Client: Here is the target, an SMI1/KNR4 family protein from Pseudomonadota: MIERDELMKRFQINNPARSSEVDDVSSKIFIPNDYLSFLRVSNGLSSLGRISLLEVEDLFERNVDYEVGEYLPGYLMIGDDGGGVAILMDKHGLIFENDMGTMMQETMVKSAESLEQLLIDFNGLTVSER

And here is the starting design, a 69-residue minibinder: SRRREHRRKFRDLRKRFRKFARIFIRYRAKKNPDVNEREFKRAFENMLERFEEKMRILKDKFRRERRRR

Computed backbone of the complex, before any changes:
């Protein structure tokens, strides 16, 4: 479990997501367990000049907008870097990056072994920033 | 034919880029109304530059496949 205090040092965080909202969105789209765990700590997060992670109420719309289920099956888009790089998570909690302009499987890049590694160890930086 | 497949892939990717870039800009504006226009332009220009480079790479790849035999 990612500690709330460690996140607060690095990011602007939110109150935990409400269980009822998490249940509602989970009925419409698959959410990996590791992102569900994150939502219990913070309903998304943001940073200046670095990544933003999606609030639970935005997950369905954002993934439908970019047609993630069609173009990148097996992945959930959980955020972006503010510069057009999508942040995605697979069912195992592995973290990937892709170009939001195209969402091509060929340009998927492994970013981190977990959300904790991305946020804490890598300070929310994309592969190209580190 | 292989040429027809390549042309369709390029067309599909251009269509996808136009849609996704518009969605990206609108969402950013909605979530961060205080972010100035220059920052949005820079993000879009970066997306466009990456898209154009990707198209060049794919075009060269397909050209090399034809020339090999």
């Amino acid at each position: 479990m990612i500690e709330r205090d460690e996140l607060m040092k690095r990011f602007q965080i939110n109150n935990p997501a409400r269980s009822s909202e998490v249940d509602d969105v989970s009925s419409k789209i698959f959410i990996p367990n590791d992102y569900l765990s994150f939502l219990r700590v913070s309903n998304g997060l943001s940073s200046l000049g670095r990544i933003s992670l999606l609030e639970v109420e935005d997950l369905f719309e954002r993934n439908v907008d970019y047609e993630v289920g069609e173009y990148l099956p097996g992945y959930l888009m959980i955020g972006d870097d503010g510069g057009g790089v999508a942040i995605l998570m697979d069912k195992h909690g592995l973290i990937f990056e892709n170009d939001m302009g195209t969402m091509m499987q060929e340009t998927m890049v492994k970013s981190a072994e977990s959300l904790e590694q991305l946020l804490i160890d890598f300070n929310g930086l994309t592969v190209s920033e580190r | 034919s292989r040429r027809r497949e390549h042309r369709r892939k390029f067309r599909d990717l251009r269509k996808r880029f136009r849609k996704f870039a518009r969605i990206f800009i609108r969402y950013r504006a909605k979530k961060n109304p205080d972010v100035n226009e220059r920052e949005f332009k820079r993000a879009f220009e970066n997306m466009l530059e990456r898209f154009e480079e990707k198209m060049r790479i794919l075009k060269d790849k397909f050209r090399r496949e034809r020339r090999r035999r």

What is the site like?

Consultant: Every structure and outcome here is a computed prediction, with nothing measured experimentally. Two binder helices cover the target's loops at Gly82 to Gly84 and Met100 to Met104, beside its Tyr66 and Tyr71. The binder's Phe20, Phe24 and Met47 form a hydrophobic centre. Around it, the target offers charged residues, including Arg62, Glu67 and Asp99.

Client: The binder's Met47 rests against the target's Gly84 and Met100. What does M47Q do?

Consultant: By the model, this mutant is far less likely to bind. Gln47 hydrogen-bonds to the target's Gly101 backbone but leaves Met100, and several hydrogen bonds from the first helix disappear. A polar amide probably suits this hydrophobic spot poorly.

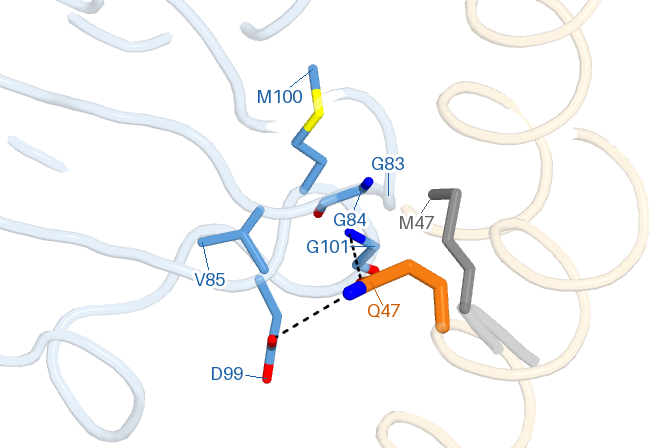
M47Q, with the old side chain gray, the new one orange, and target residues including Gly84, Met100 and Gly101 blue. Throughout, dashed lines are the polar contacts of just the one model drawn; only those that persist from model to model count as bonds in the text.

Client: And M47Q/L58G, which also replaces a leucine with no steady target contact?

Consultant: Predicted binding is much less likely than for the starting design. Gln47 bonds to the target's Gly84 and Gly101 backbones and touches Asp99, again missing Met100. Glycine may also loosen the helix, though its share is unclear.

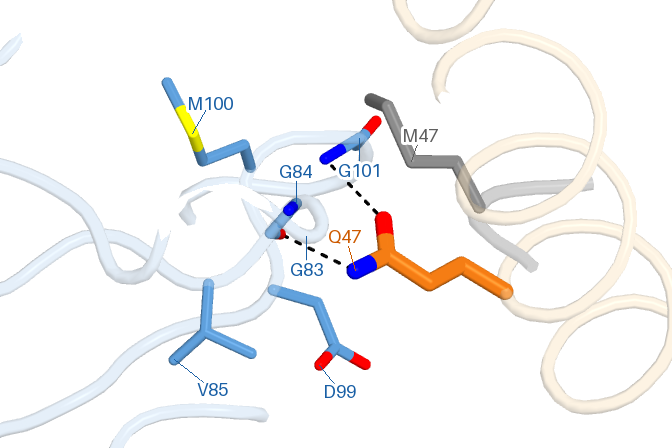
M47Q beside the target's Gly84, Asp99, Met100 and Gly101.

Client: The binder's Phe20 touches the target's Tyr66, Tyr71 and Met100 through Met103. How about F20S?

Consultant: The model makes binding far less likely. Ser20 reaches only the target's Met100 backbone and Gly101. Such a small side chain presumably leaves the ring's space empty.

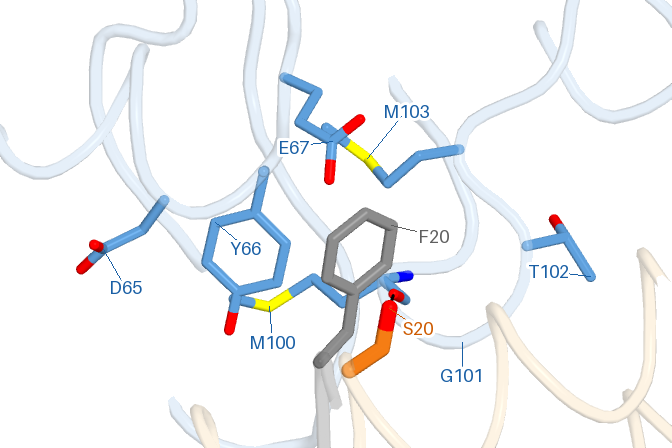
F20S near the target's Tyr66 and Met100 through Met103.

Client: What about F17Y, where the binder's phenylalanine lies against the target's Gly101?

Consultant: That mutant is much less likely to bind, by the model. Tyr17 keeps the contact, but the binder's Arg16, Met47 and Arg50 lose interactions. The added hydroxyl may disturb a close fit against the loop.

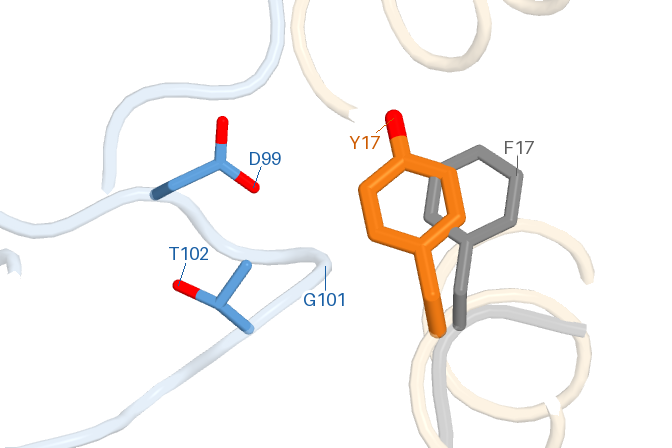
F17Y beside the target's Asp99, Gly101 and Thr102.

Client: And F20I, replacing the ring between the target's tyrosines and its Met100 loop?

Consultant: Binding comes out less likely in the prediction. Ile20 still touches the target's Tyr66 and Met100 but loses Tyr71 and the rest of the loop. Hydrophobic character apparently needs the reach of a ring here.

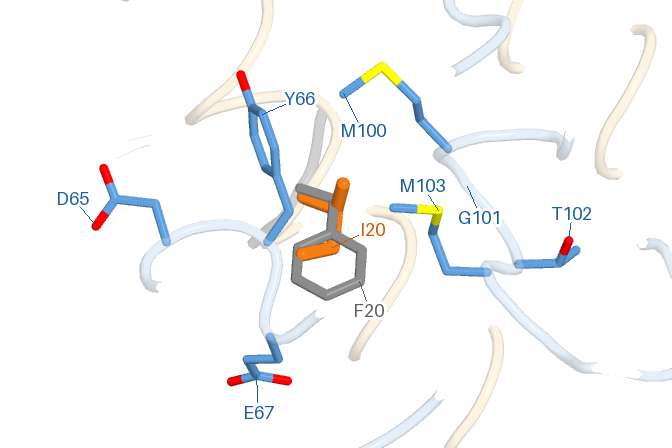
F20I with the target's Tyr66, Glu67 and Met100.

Client: The binder's Tyr27 hydrogen-bonds to the target's Asp58 and touches Arg62, while its Met47 meets the target's Gly84 and Met100. What does Y27E/M47F do?

Consultant: It is more likely to bind, by the model, and becomes the best design so far, so both mutations carry forward. Glu27 forms a salt bridge with the target's Arg62, and Phe47 covers the target's Gly101 as well as Gly84 and Met100. Glycines expose backbone that a flat ring can lie against, but either mutation could account for the gain.

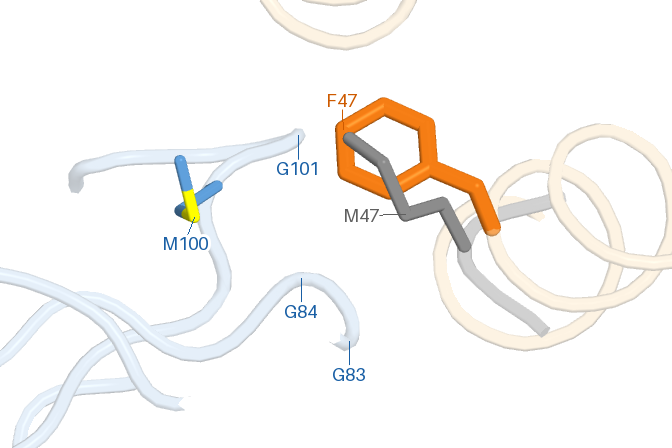
M47F against the target's Gly83, Gly84, Met100 and Gly101.

Client: In that design, Phe20 contacts the target's Tyr66, Met100, Gly101 and Met103. What happens with F20Y?

Consultant: The predicted chance of binding rises, making Y27E/M47F with F20Y the best design so far. Tyr20 retains those contacts and hydrogen-bonds to the target's Glu67 and the backbone of Tyr66. The binder's Arg16 also gains a salt bridge to that glutamate. The ring likely fills the space while its hydroxyl finds polar partners at the edge.

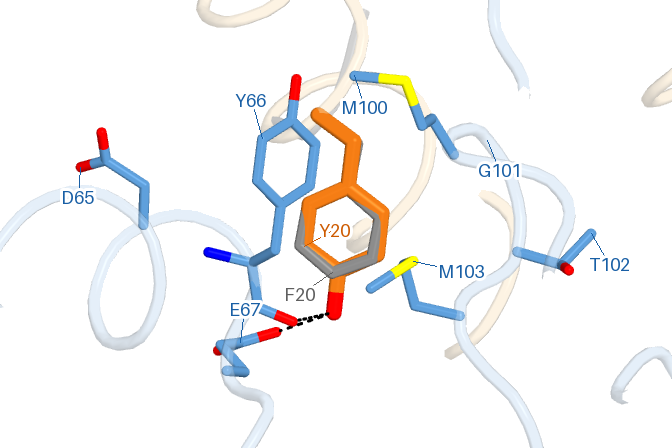
F20Y among the target's Tyr66, Glu67 and Met100 through Met103.

Client: The binder's Asn46 has no lasting contact with the target. Does N46S matter?

Consultant: The model finds binding about equally likely, so Asn46 stays. Serine makes no steady contact either, which probably explains the indifference.

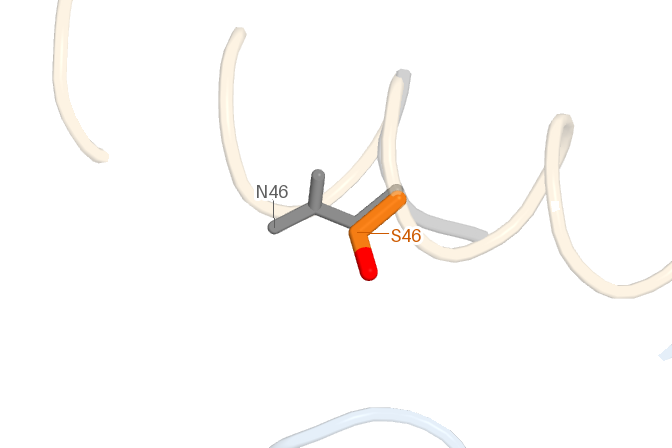
N46S, with no target residue close enough to draw.

Client: The binder's Arg16 pairs with the target's Glu67, touches Tyr71 and bonds to the Thr102 and Met103 backbones. The binder's Lys54 pairs with the target's Asp99 and touches Thr102 and Thr107. What of R16K/K54Q?

Consultant: This mutant is predicted less likely to bind. Lys16 loses the target's Glu67 and Met103, and Gln54 keeps only the target's Thr107. Either set of losses could be responsible.

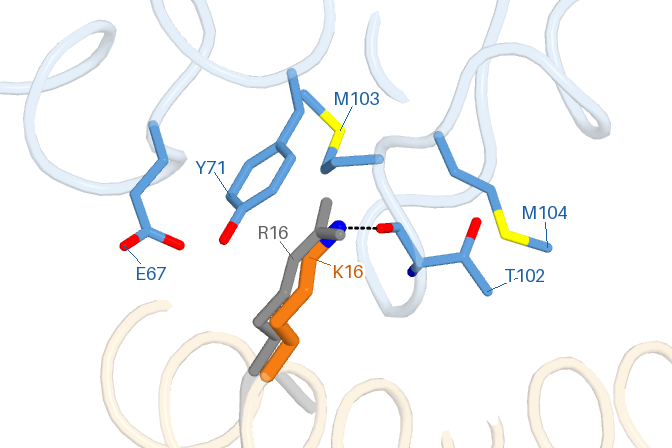
R16K near the target's Glu67, Tyr71, Thr102 and Met103.

Client: How does F51G fare, given that the binder's Phe51 leans on the target's Thr102?

Consultant: It lowers the modelled likelihood of binding. Gly51 only grazes the target's Asp99 and Thr102, and the binder's Lys54 loses its contact with that threonine. Lost packing and a more flexible helix are both plausible causes.

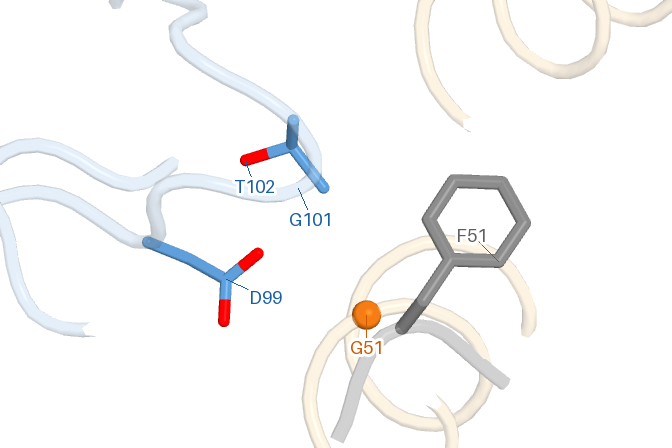
F51G beside the target's Asp99, Gly101 and Thr102.

Client: And E27H, at the binder's salt bridge to the target's Arg62?

Consultant: By the model, binding is about as likely as before, and Glu27 is kept. His27 still lies against that arginine without the salt bridge, suggesting that the charge pairing is dispensable.

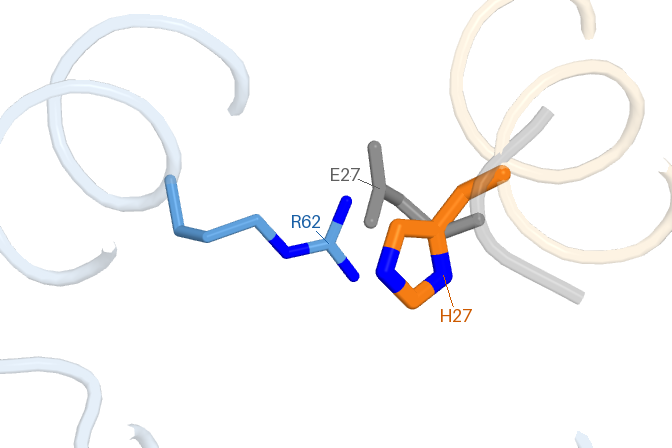
E27H next to the target's Arg62.

Client: The binder's Phe17 still touches the target's Gly101. What does F17Y do in the best design so far?

Consultant: The mutant is less likely to bind, by the model. Tyr17 holds the same contact, while the binder's Arg16 loses its bridge to the target's Glu67. The contacts explain little, but in both backgrounds the hydroxyl finds no hydrogen bond to the target.

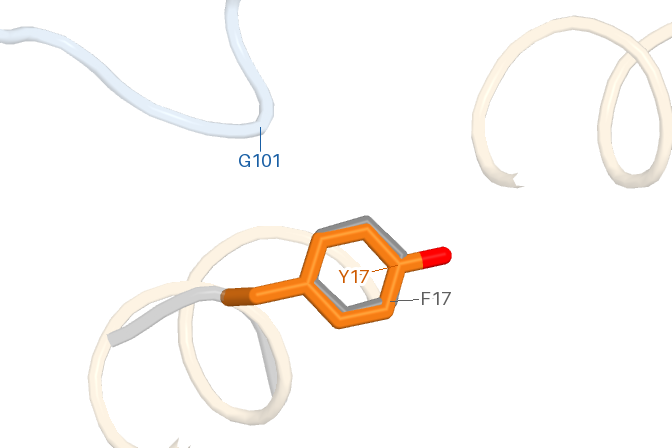
F17Y against the target's Gly101.

Client: What about Y20N/E27H? It changes the ring spanning the target's Tyr66, Glu67 and Met100 loop, plus the partner of the target's Arg62.

Consultant: Binding becomes less likely in the model. Asn20 touches the target's Tyr66 and bonds to its Met100 and Gly101 backbones, but loses Glu67, Thr102 and Met103. His27 stays against the arginine. Since E27H alone makes little difference, removing the tyrosine is the probable cause.

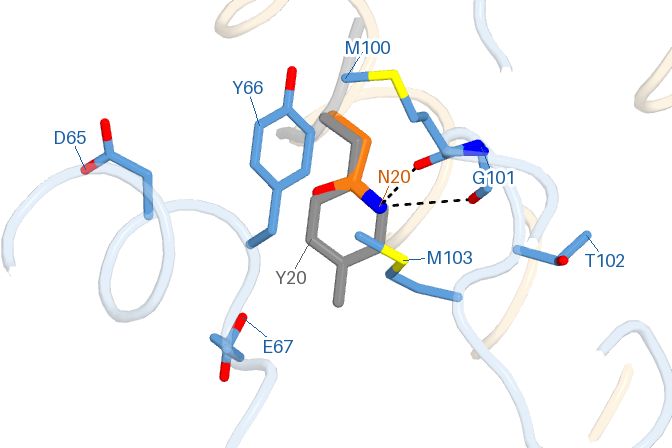
Y20N with the target's Tyr66, Glu67, Met100 and Gly101.

Client: And R16K/E27H, changing the arginine that reaches the target's Glu67, Tyr71, Thr102 and Met103, and the glutamate at the target's Arg62?

Consultant: The model rates it less likely to bind. His27 keeps contact without a salt bridge, and Lys16 again loses the target's Glu67 and Met103. That points to R16K, perhaps because lysine cannot span as many partners as arginine's broad guanidinium group.

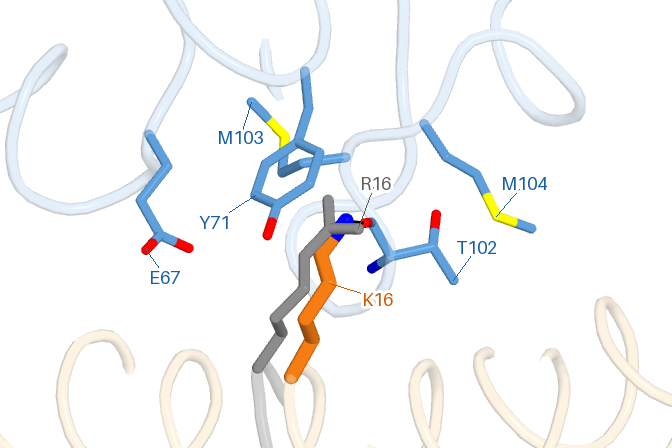
R16K beside the target's Glu67, Tyr71 and Thr102 through Met104.

Client: What does K54Q do alone, at the lysine contacting the target's Asp99, Thr102 and Thr107?

Consultant: The predicted likelihood of binding is essentially unchanged, and Lys54 remains. Gln54 touches both threonines but gives up the salt bridge. This further implicates R16K in the R16K/K54Q result.

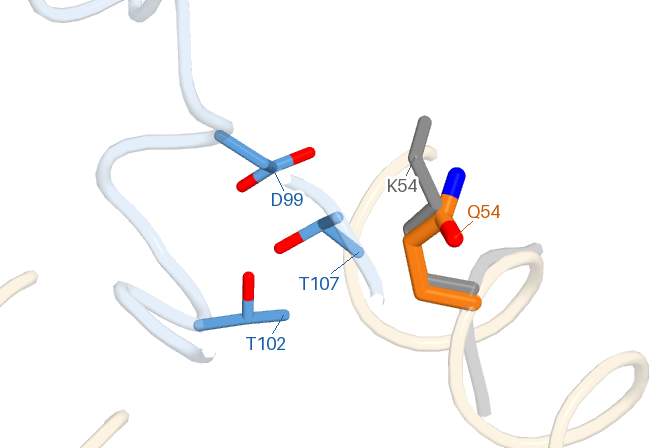
K54Q near the target's Asp99, Thr102 and Thr107.

Client: The binder's Ile23 sits against the target's Asp65 and Tyr66, and its Phe51 against the target's Thr102. How about I23F/F51D?

Consultant: By the model, it is far less likely to bind. The binder cannot be placed reliably, so there are no new contacts to interpret. Crowding at position 23 or a negative charge near the target's Asp99 might be responsible, but the two aren't separated.

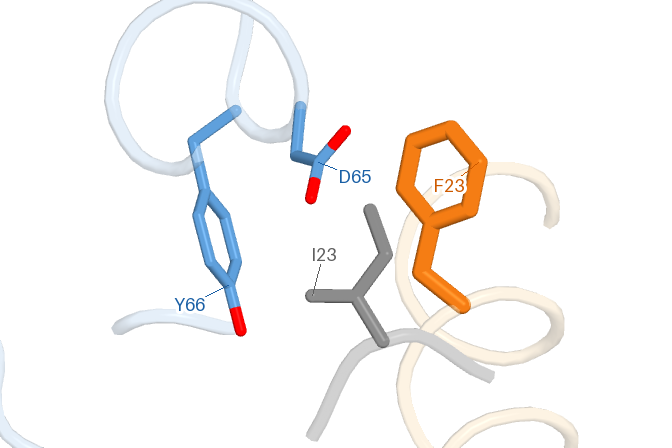
I23F with the target's Asp65 and Tyr66.

Client: The binder's Arg50 hydrogen-bonds to the target's Gly83 backbone, and its Glu27 pairs with the target's Arg62. What comes of E27L/R50Q?

Consultant: The computed chance of binding falls. Leu27 still touches the target's Arg62, while Gln50 loses the backbone bond and merely brushes the target's Asp99. Position 27 tolerates histidine, so I suspect R50Q, though leucine could contribute.

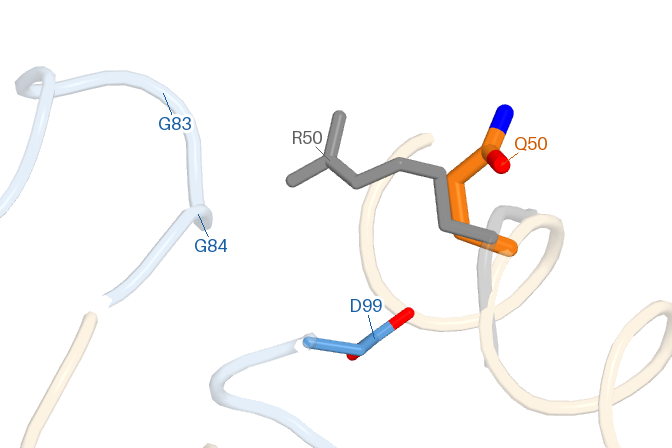
R50Q near the target's Gly83, Gly84 and Asp99.

Client: And K19R, where the binder's lysine forms a salt bridge with the target's Glu67?

Consultant: The model sees no real change in how likely binding is, so Lys19 stays. Arg19 touches that glutamate and bonds to the target's Val64 and Asp65 backbones. The binder's Arg16 loses its salt bridge while its Arg50 gains one with the target's Asp99, so the changes may cancel.

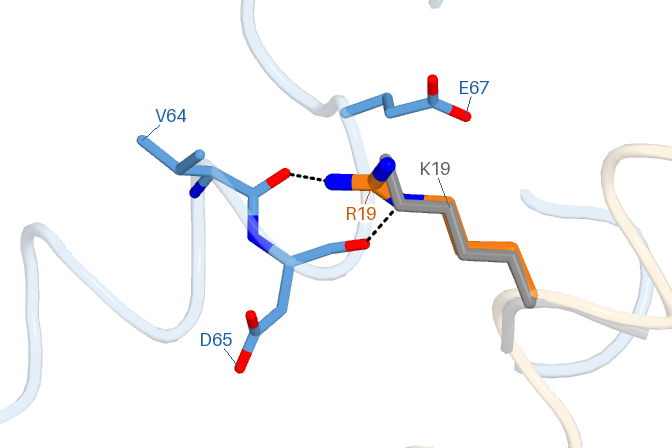
K19R beside the target's Val64, Asp65 and Glu67.

Client: Which design is best overall?

Consultant: The one carrying F20Y/Y27E/M47F, which has a confidently predicted interface and is more likely to bind than the start, by the model: SRRREHRRKFRDLRKRFRKYARIFIRERAKKNPDVNEREFKRAFENFLERFEEKMRILKDKFRRERRRR

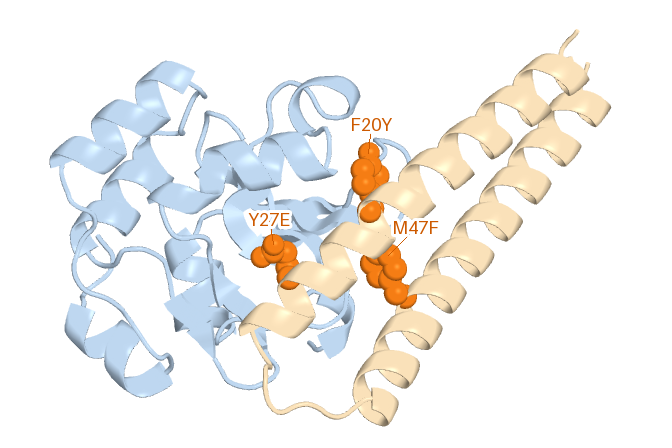
The whole complex, with the target pale blue, the binder pale orange and the F20Y/Y27E/M47F side chains as orange spheres.

Client: So what does this target want from a binder?

Consultant: The predictions favor an aromatic centre over its glycine-containing loops. Binder position 20 does best with tyrosine, whose ring covers the target's Met100 loop while it hydrogen-bonds to Tyr66 and Glu67. Position 47 suits a large hydrophobic side chain, although phenylalanine's gain appears only alongside Y27E. Phenylalanine is also favored at 17 and 51.

At the binder's rim, the predictions favor arginine at 16, and probably at 50, both reaching target backbone. Individual salt bridges seem less important, since positions 19, 27 and 54 each tolerate a replacement that loses one.

They argue against non-aromatic residues at 20, glutamine at 47, tyrosine at 17, lysine at 16, glycine at 51 and the I23F/F51D pair. In the centre, new hydrogen bonds appear to help only when the hydrophobic packing is preserved.